# Side-chain changes in a minibinder against a Brix domain-containing protein

The starting design was a 72-residue minibinder that rested on its target, a Brix domain-containing protein from fabids, through its first helix and third strand.

Target sequence: MVIVYKKLNQVSSFLVDALLIIGLPDGPTAHFKLSRLVLRKDIKNHGNPTSHEPELVLTNFTTHLGHRIGRLIQSLFPQEPNFRGRRVVTFHNQRDYIFFRHHRYIFETKESKQGDSKGKNREVGKGEKNTQQKVIARLQECGPRFTLKLRSLQHETFDTKGGEYEWVHKPEMDTSRRRFFM

Starting design: MTQEELARISRLFLQSYQELIGRPLPPGASFLGEAEEIPSDDPDSTLYDVVFTIRDADGRPEARFALRLRRN

Structure prediction before any mutation:
Amino acid sequence: MVIVYKKLNQVSSFLVDALLIIGLPDGPTAHFKLSRLVLRKDIKNHGNPTSHEPELVLTNFTTHLGHRIGRLIQSLFPQEPNFRGRRVVTFHNQRDYIFFRHHRYIFETKESKQGDSKGKNREVGKGEKNTQQKVIARLQECGPRFTLKLRSLQHETFDTKGGEYEWVHKPEMDTSRRRFFM
Amino acid sequence: MTQEELARISRLFLQSYQELIGRPLPPGASFLGEAEEIPSDDPDSTLYDVVFTIRDADGRPEARFALRLRRN
């Protein structure tokens, strides 16, 4: 969503304070504070995603509020991923902070360590000269990284003035009594 | 916010959105960015809400977002 955030800041001197996701046609509207943005260019050995519909992973959205937010996020993405793109978009809820990540899969075929046995010439007892192959899946981060903190959830769309709030964050919720609402 | 700034912000957002969902907007779809200055809690800065609306070929809204941007 704010994947080009740094380019905006470099050219226009704007800082991104918030992201709003507006459910259509009748809401809800989620207001998130956006923080801890790391752009693709600042991620060492980052991947470059292809133009394929991603696999979406939503993790730990378990409360009533969490399910509402999860459904809203899911509504942004095509219903059917294209697994040929080998990429995944992840929203992970941890203690009411949503960590956004974007990765692609790298599949590597490696020969088994069996070829470097103490036998030097191989495990002849197996009667095989086949090299065992092992497929390893690694995740390569594409970015960006950022964190979302829910500030409010309105019942209506963004255009509705005086709309009713389903939930609003208040500073006292961050007190020593650790409570998590998503 | 100037028209040029809004246009640049809108192009960057559209590029990011298409990359995220893995496909371009379909033929006939449209993308609109609209900026509104909003009250700021910091007198040394100006806040804007930039609302993005994506419409299908029939003109129906399919997606809507807002970025809240601050200029110091």

The binder's third strand paired through backbone hydrogen bonds with the target strand spanning Leu15 to Ile22. On the helix, binder Leu20 lay against target Phe77, Val89 and Phe100, while several other binder residues gathered around target Phe14. All structures and binding effects described here were computed, not measured. Each mutant was built from, and compared with, the best design so far, called the incumbent.

## 1. E62R, R68K and R71Q

These third-strand changes were predicted to strengthen binding, and the mutant became the incumbent. Binder Lys68 kept the backbone bonds to target Asp17 and Ala18, but exchanged packing on Asp17 for contact with target Leu20 and His31. Position 62 still only grazed target Leu24, and position 71 stayed on target Phe14. Elsewhere, binder Arg23 gained a salt bridge to target Glu53, and binder Leu67 reached target Leu19.

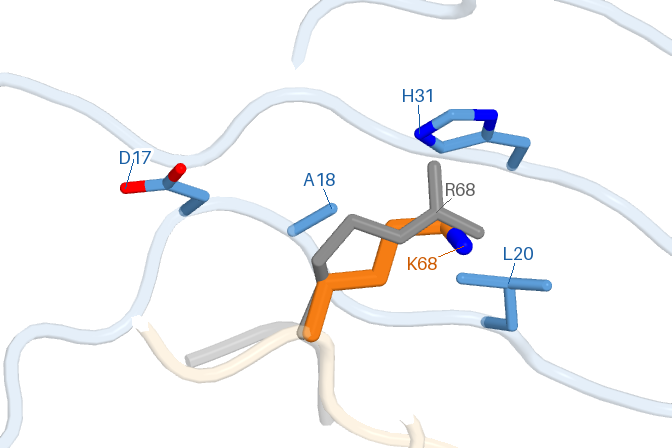
R68K beside target Asp17, Ala18, Leu20 and His31, with the old side chain gray, the new one orange and target residues blue. Dashes in these pictures mark polar contacts in a single prediction; the text counts only contacts that most of the models share.

## 2. R8F, Y17I and F65V

This mutant scored below the incumbent. On the helix, binder Phe8 gained packing on target Lys7 and Val11, while Ile17, like the tyrosine before it, made little contact. Binder Val65 still met target Leu76, but its strand neighbours Ala66 and Leu67 lost their packing, suggesting a looser strand.

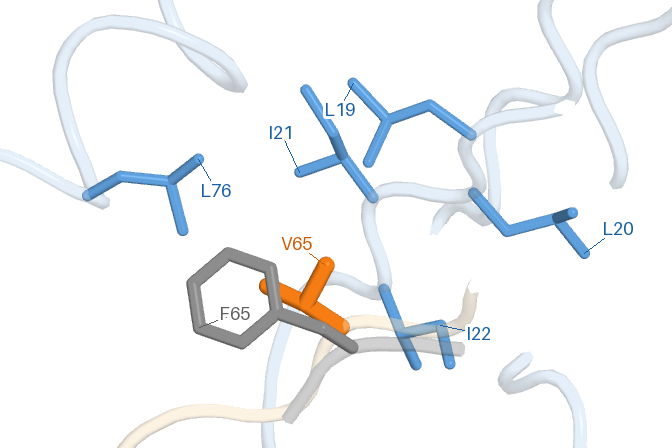
F65V with target Leu19 to Ile22 and Leu76.

## 3. E19K

Reversing this helix charge left predicted binding essentially unchanged, and the incumbent stayed. The binder lost a salt bridge to target Arg40, a backbone bond to target Arg87 and its Leu20 contact with target Val89. The salt bridge therefore seemed dispensable.

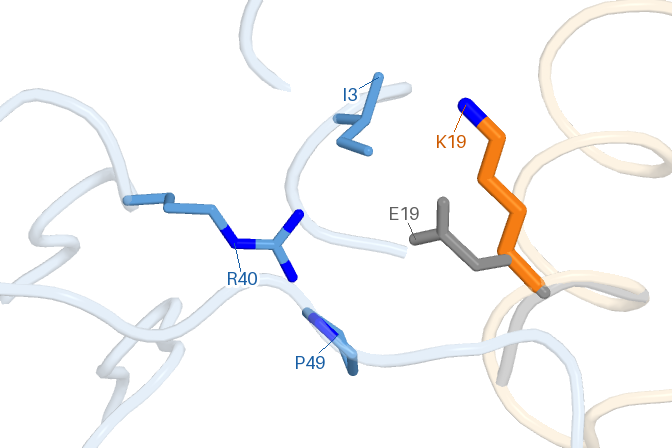
E19K with target Ile3, Arg40 and Pro49.

## 4. E19P, L67A and L69W

The predicted effect was strongly negative, with no reliable binding pose. Proline may have distorted the helix where its backbone bonded to target Arg87. On the strand, alanine shortened the side chain facing target Leu19, and tryptophan may have crowded target Phe14 and Val16.

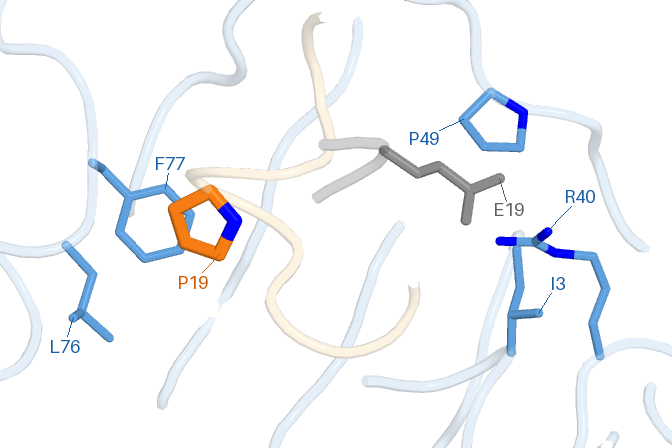
E19P overlaid on the incumbent's pose, with target Ile3, Arg40, Pro49, Leu76 and Phe77.

## 5. L20Y, F65L and L67V

A large predicted loss followed, and the binder could not be placed with confidence. Tyrosine brought bulk and a hydroxyl to the nonpolar site of binder Leu20, while smaller side chains faced target Leu76 and Leu19. Any of these could have been responsible.

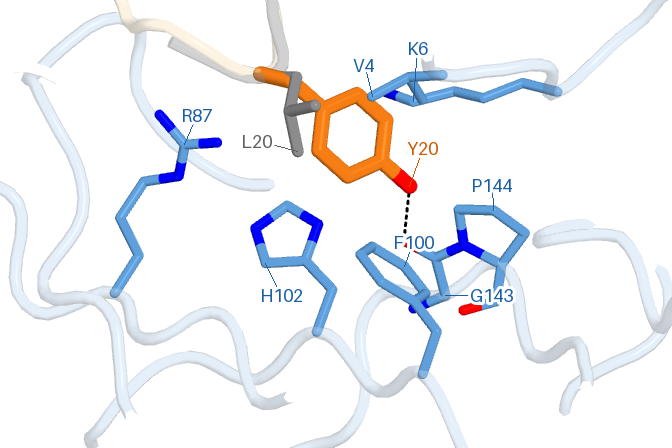
L20Y with target Val4, Lys6, Arg87, Phe100, His102, Gly143 and Pro144.

## 6. K68R

Restoring arginine was predicted to weaken binding, so lysine was retained. The backbone bonds survived, but the side chain returned to target Asp17 and left target Leu20 and His31, and binder Leu67 lost target Leu19. Lysine's slimmer end probably fitted better, which suggested that it had contributed to the first mutant's gain.

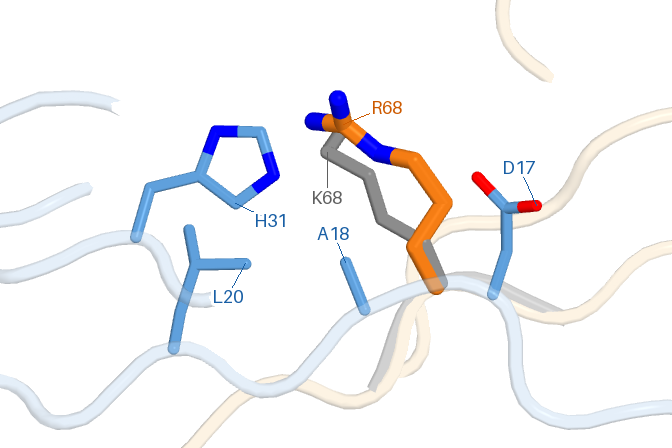
K68R with target Asp17, Ala18, Leu20 and His31.

## 7. A63K

This third-strand change gave a predicted gain and was carried forward. Alanine had only brushed target Leu24, whereas the longer lysine hydrogen-bonded to the backbone of target Ser75. Binder Tyr17 also gained a bond to the backbone of target Leu76, and binder Ile21 settled on target Phe77, so the helix may have been seated more firmly too.

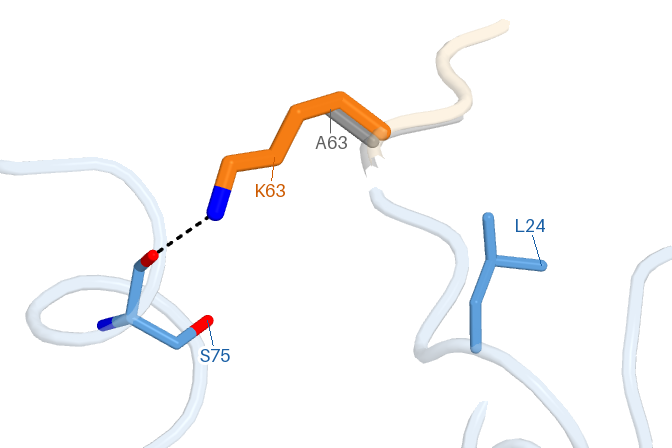
A63K with target Leu24 and Ser75.

## 8. R23E, A66R and K68R

The mutant scored far below the incumbent and lacked a dependable pose. In the binder loop, glutamate put a like charge where Arg23 had paired with target Glu53. Arginine may have been too large for Ala66's place against target Leu20, and K68R had already been unfavorable alone.

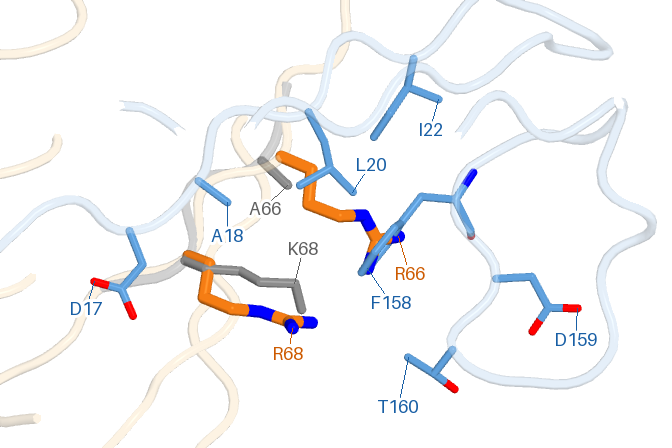
K68R and A66R overlaid on the incumbent's pose, with target Asp17, Ala18, Leu20, Ile22 and Phe158 to Thr160.

## 9. Q15E

The predicted effect was neutral, and the change was not kept. Binder Gln15, on the helix, had no stable target contact, and glutamate only skimmed target Lys7, apparently too lightly for the opposite charges to matter.

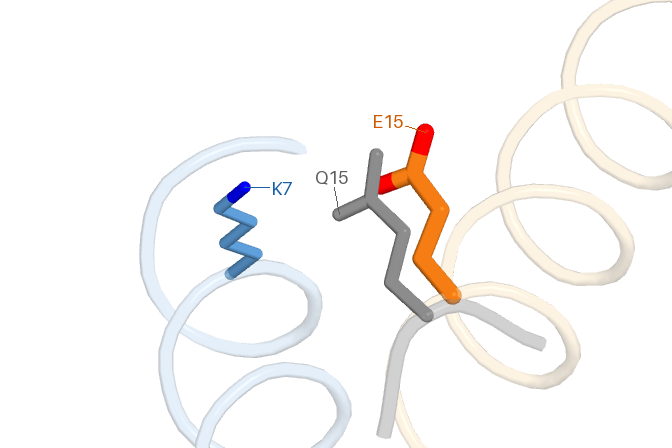
Q15E with target Lys7.

## 10. A66R, Q71H and N72D

Predicted binding weakened sharply, leaving no trustworthy pose. Binder Gln71 had rested on target Phe14, and the terminal Asn72 had hardly met target Ser13 and Leu15. The recurrence of A66R pointed to crowding within the paired strand, although it was not tested alone.

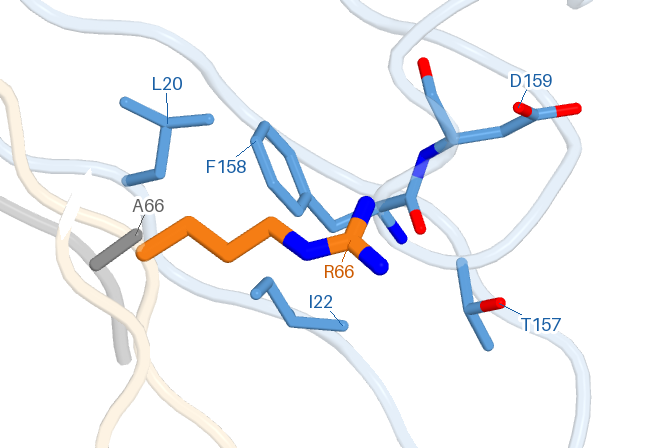
A66R overlaid on the incumbent's pose, with target Leu20, Ile22 and Thr157 to Asp159.

## 11. I21Y, L69F and Q71L

Together these produced a large predicted loss, and the binder's placement became uncertain. Binder Ile21 had fitted against target Phe77 and Pro78, Leu69 against target Phe14 and Val16, and Gln71 against target Phe14. The aromatic replacements may have overfilled sites suited to aliphatic side chains.

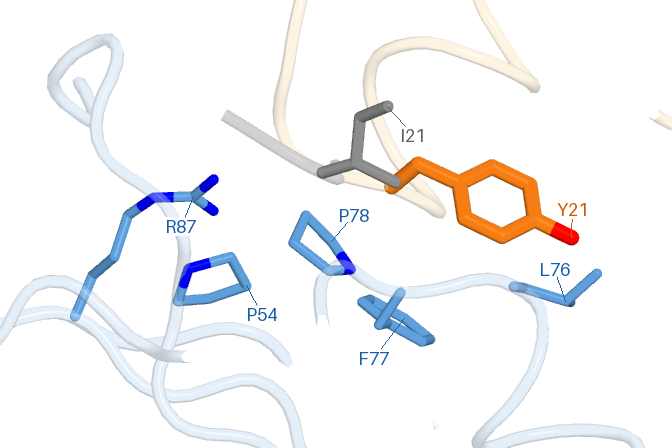
I21Y overlaid on the incumbent's pose, with target Pro54, Leu76 to Pro78 and Arg87.

## 12. E19Q, L20F and A66G

The predicted effect was strongly negative. Binder Phe20 kept leucine's partners and added target Met1, but Gln19 lost the backbone bond to target Arg87. Gly66 kept its strand pairing but had no methyl group to lay on target Leu20. Binder Ile21, Leu67 and Arg70 also lost packing, suggesting a generally poorer fit.

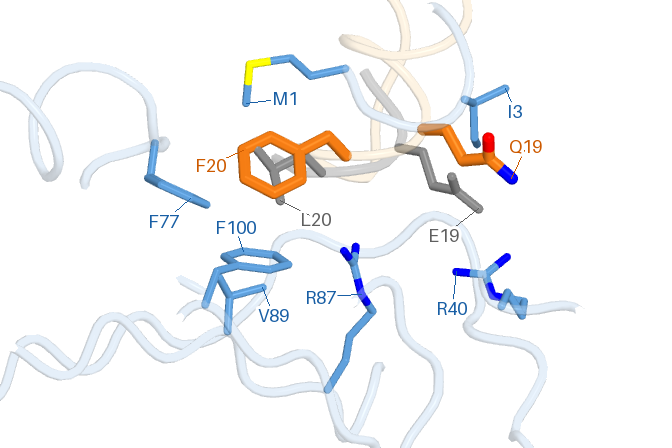
L20F and E19Q with target Met1, Ile3, Arg40, Phe77, Arg87, Val89 and Phe100.

## 13. L20E, R64E and A66R

This combination scored far below the incumbent. The binder adopted a different pose, in which none of the changed residues held a lasting target contact. Charge at the nonpolar site of binder Leu20, together with altered strand residues opposite target Ile22 and Leu20, plausibly disrupted both anchors.

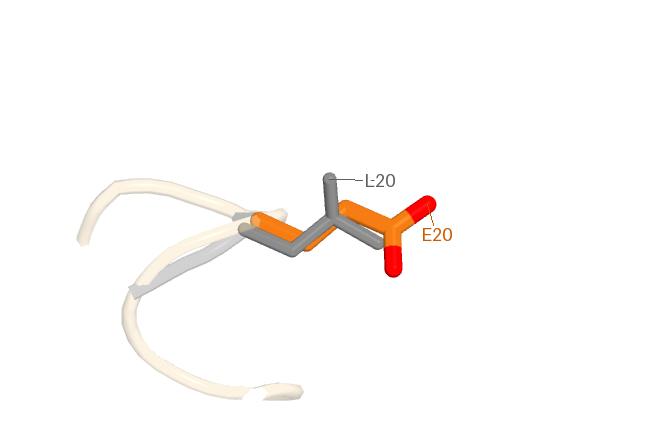
L20E with the incumbent laid onto the mutant's pose and no target residue near enough to draw.

## 14. R8E, Q15E and E19K

These helix changes were predicted to strengthen binding, and the mutant replaced the incumbent. Binder positions 8 and 15 had no stable target contact before or after, position 19 kept its backbone bond to target Arg87, and binder Arg70 lost packing on target Asp17. The contacts did not explain the gain. Q15E and E19K had each been neutral alone in earlier designs, but R8E was never isolated.

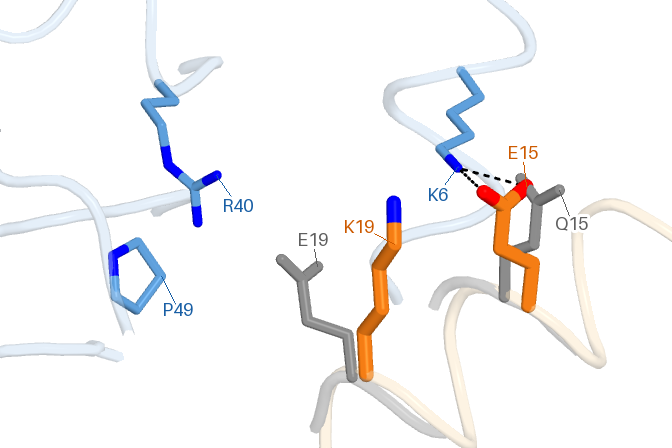
E19K and Q15E with target Lys6, Arg40 and Pro49.

## 15. I21V, K68I and R70L

A large predicted loss resulted, without a credible pose. Valine shortened the helix side chain on target Phe77 and Pro78. On the strand, isoleucine displaced the lysine that reached target His31, and leucine could not reproduce binder Arg70's salt bridge to target Asp17. Their separate effects remained unresolved.

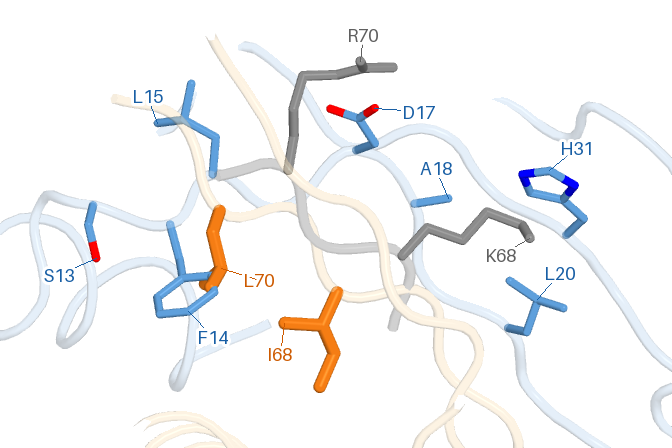
K68I and R70L overlaid on the incumbent's pose, with target Ser13 to Leu15, Asp17, Ala18, Leu20 and His31.

## 16. L20K

This single change was predicted to weaken binding greatly, and no convincing pose remained. Binder Leu20 had nestled among target Phe77, Val89 and Phe100, where a charged amine would probably be costly to bury. All earlier mutants altering this leucine had also fared badly.

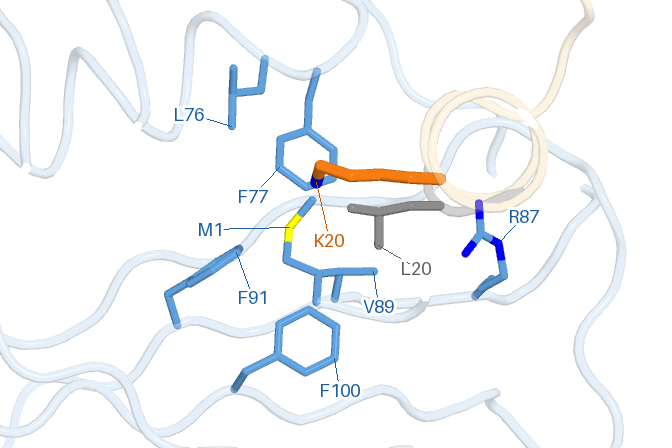
L20K overlaid on the incumbent's pose, with target Met1, Leu76, Phe77, Arg87, Val89, Phe91 and Phe100.

## The resulting design and the target's preferences

Mutant 14 was the best overall, carrying R8E, Q15E, E19K, E62R, A63K, R68K and R71Q. It scored far above the starting design, with a confidently predicted interface.

Final design: MTQEELAEISRLFLESYQKLIGRPLPPGASFLGEAEEIPSDDPDSTLYDVVFTIRDADGRPRKRFALKLRQN

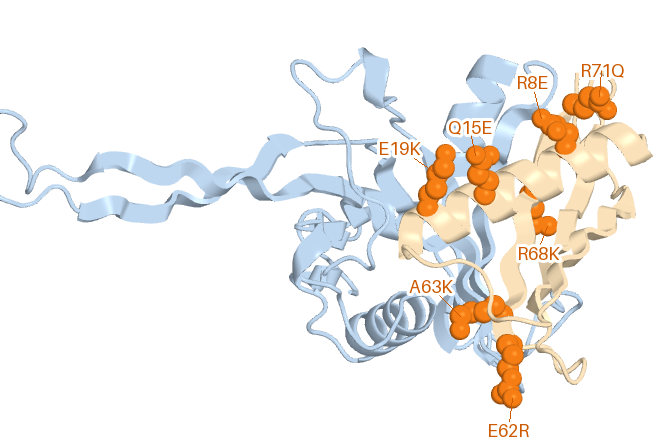
The final complex, with the target pale blue, the binder pale orange and side chains differing from the start as orange spheres.

The predictions favored a binder strand paired with target Leu15 to Ile22, alongside a helix presenting Leu20 to target Phe77, Val89 and Phe100. Single changes supported leucine over lysine at binder position 20, a lysine at 63 reaching the backbone of target Ser75, and lysine over arginine at 68. Binder positions 15 and 19 tolerated changes of charge.

Less directly, the combined changes favored keeping a small alanine at binder position 66, aliphatic Ile21, Leu67 and Leu69, and aromatic Phe65 against target Leu76. They also favored binder Arg23 and Arg70 opposite target Glu53 and Asp17. The predictions argued most clearly against charge at position 20 and, more tentatively, against proline in the helix, arginine or glycine at 66, and aromatic rings at 20, 21 and 69.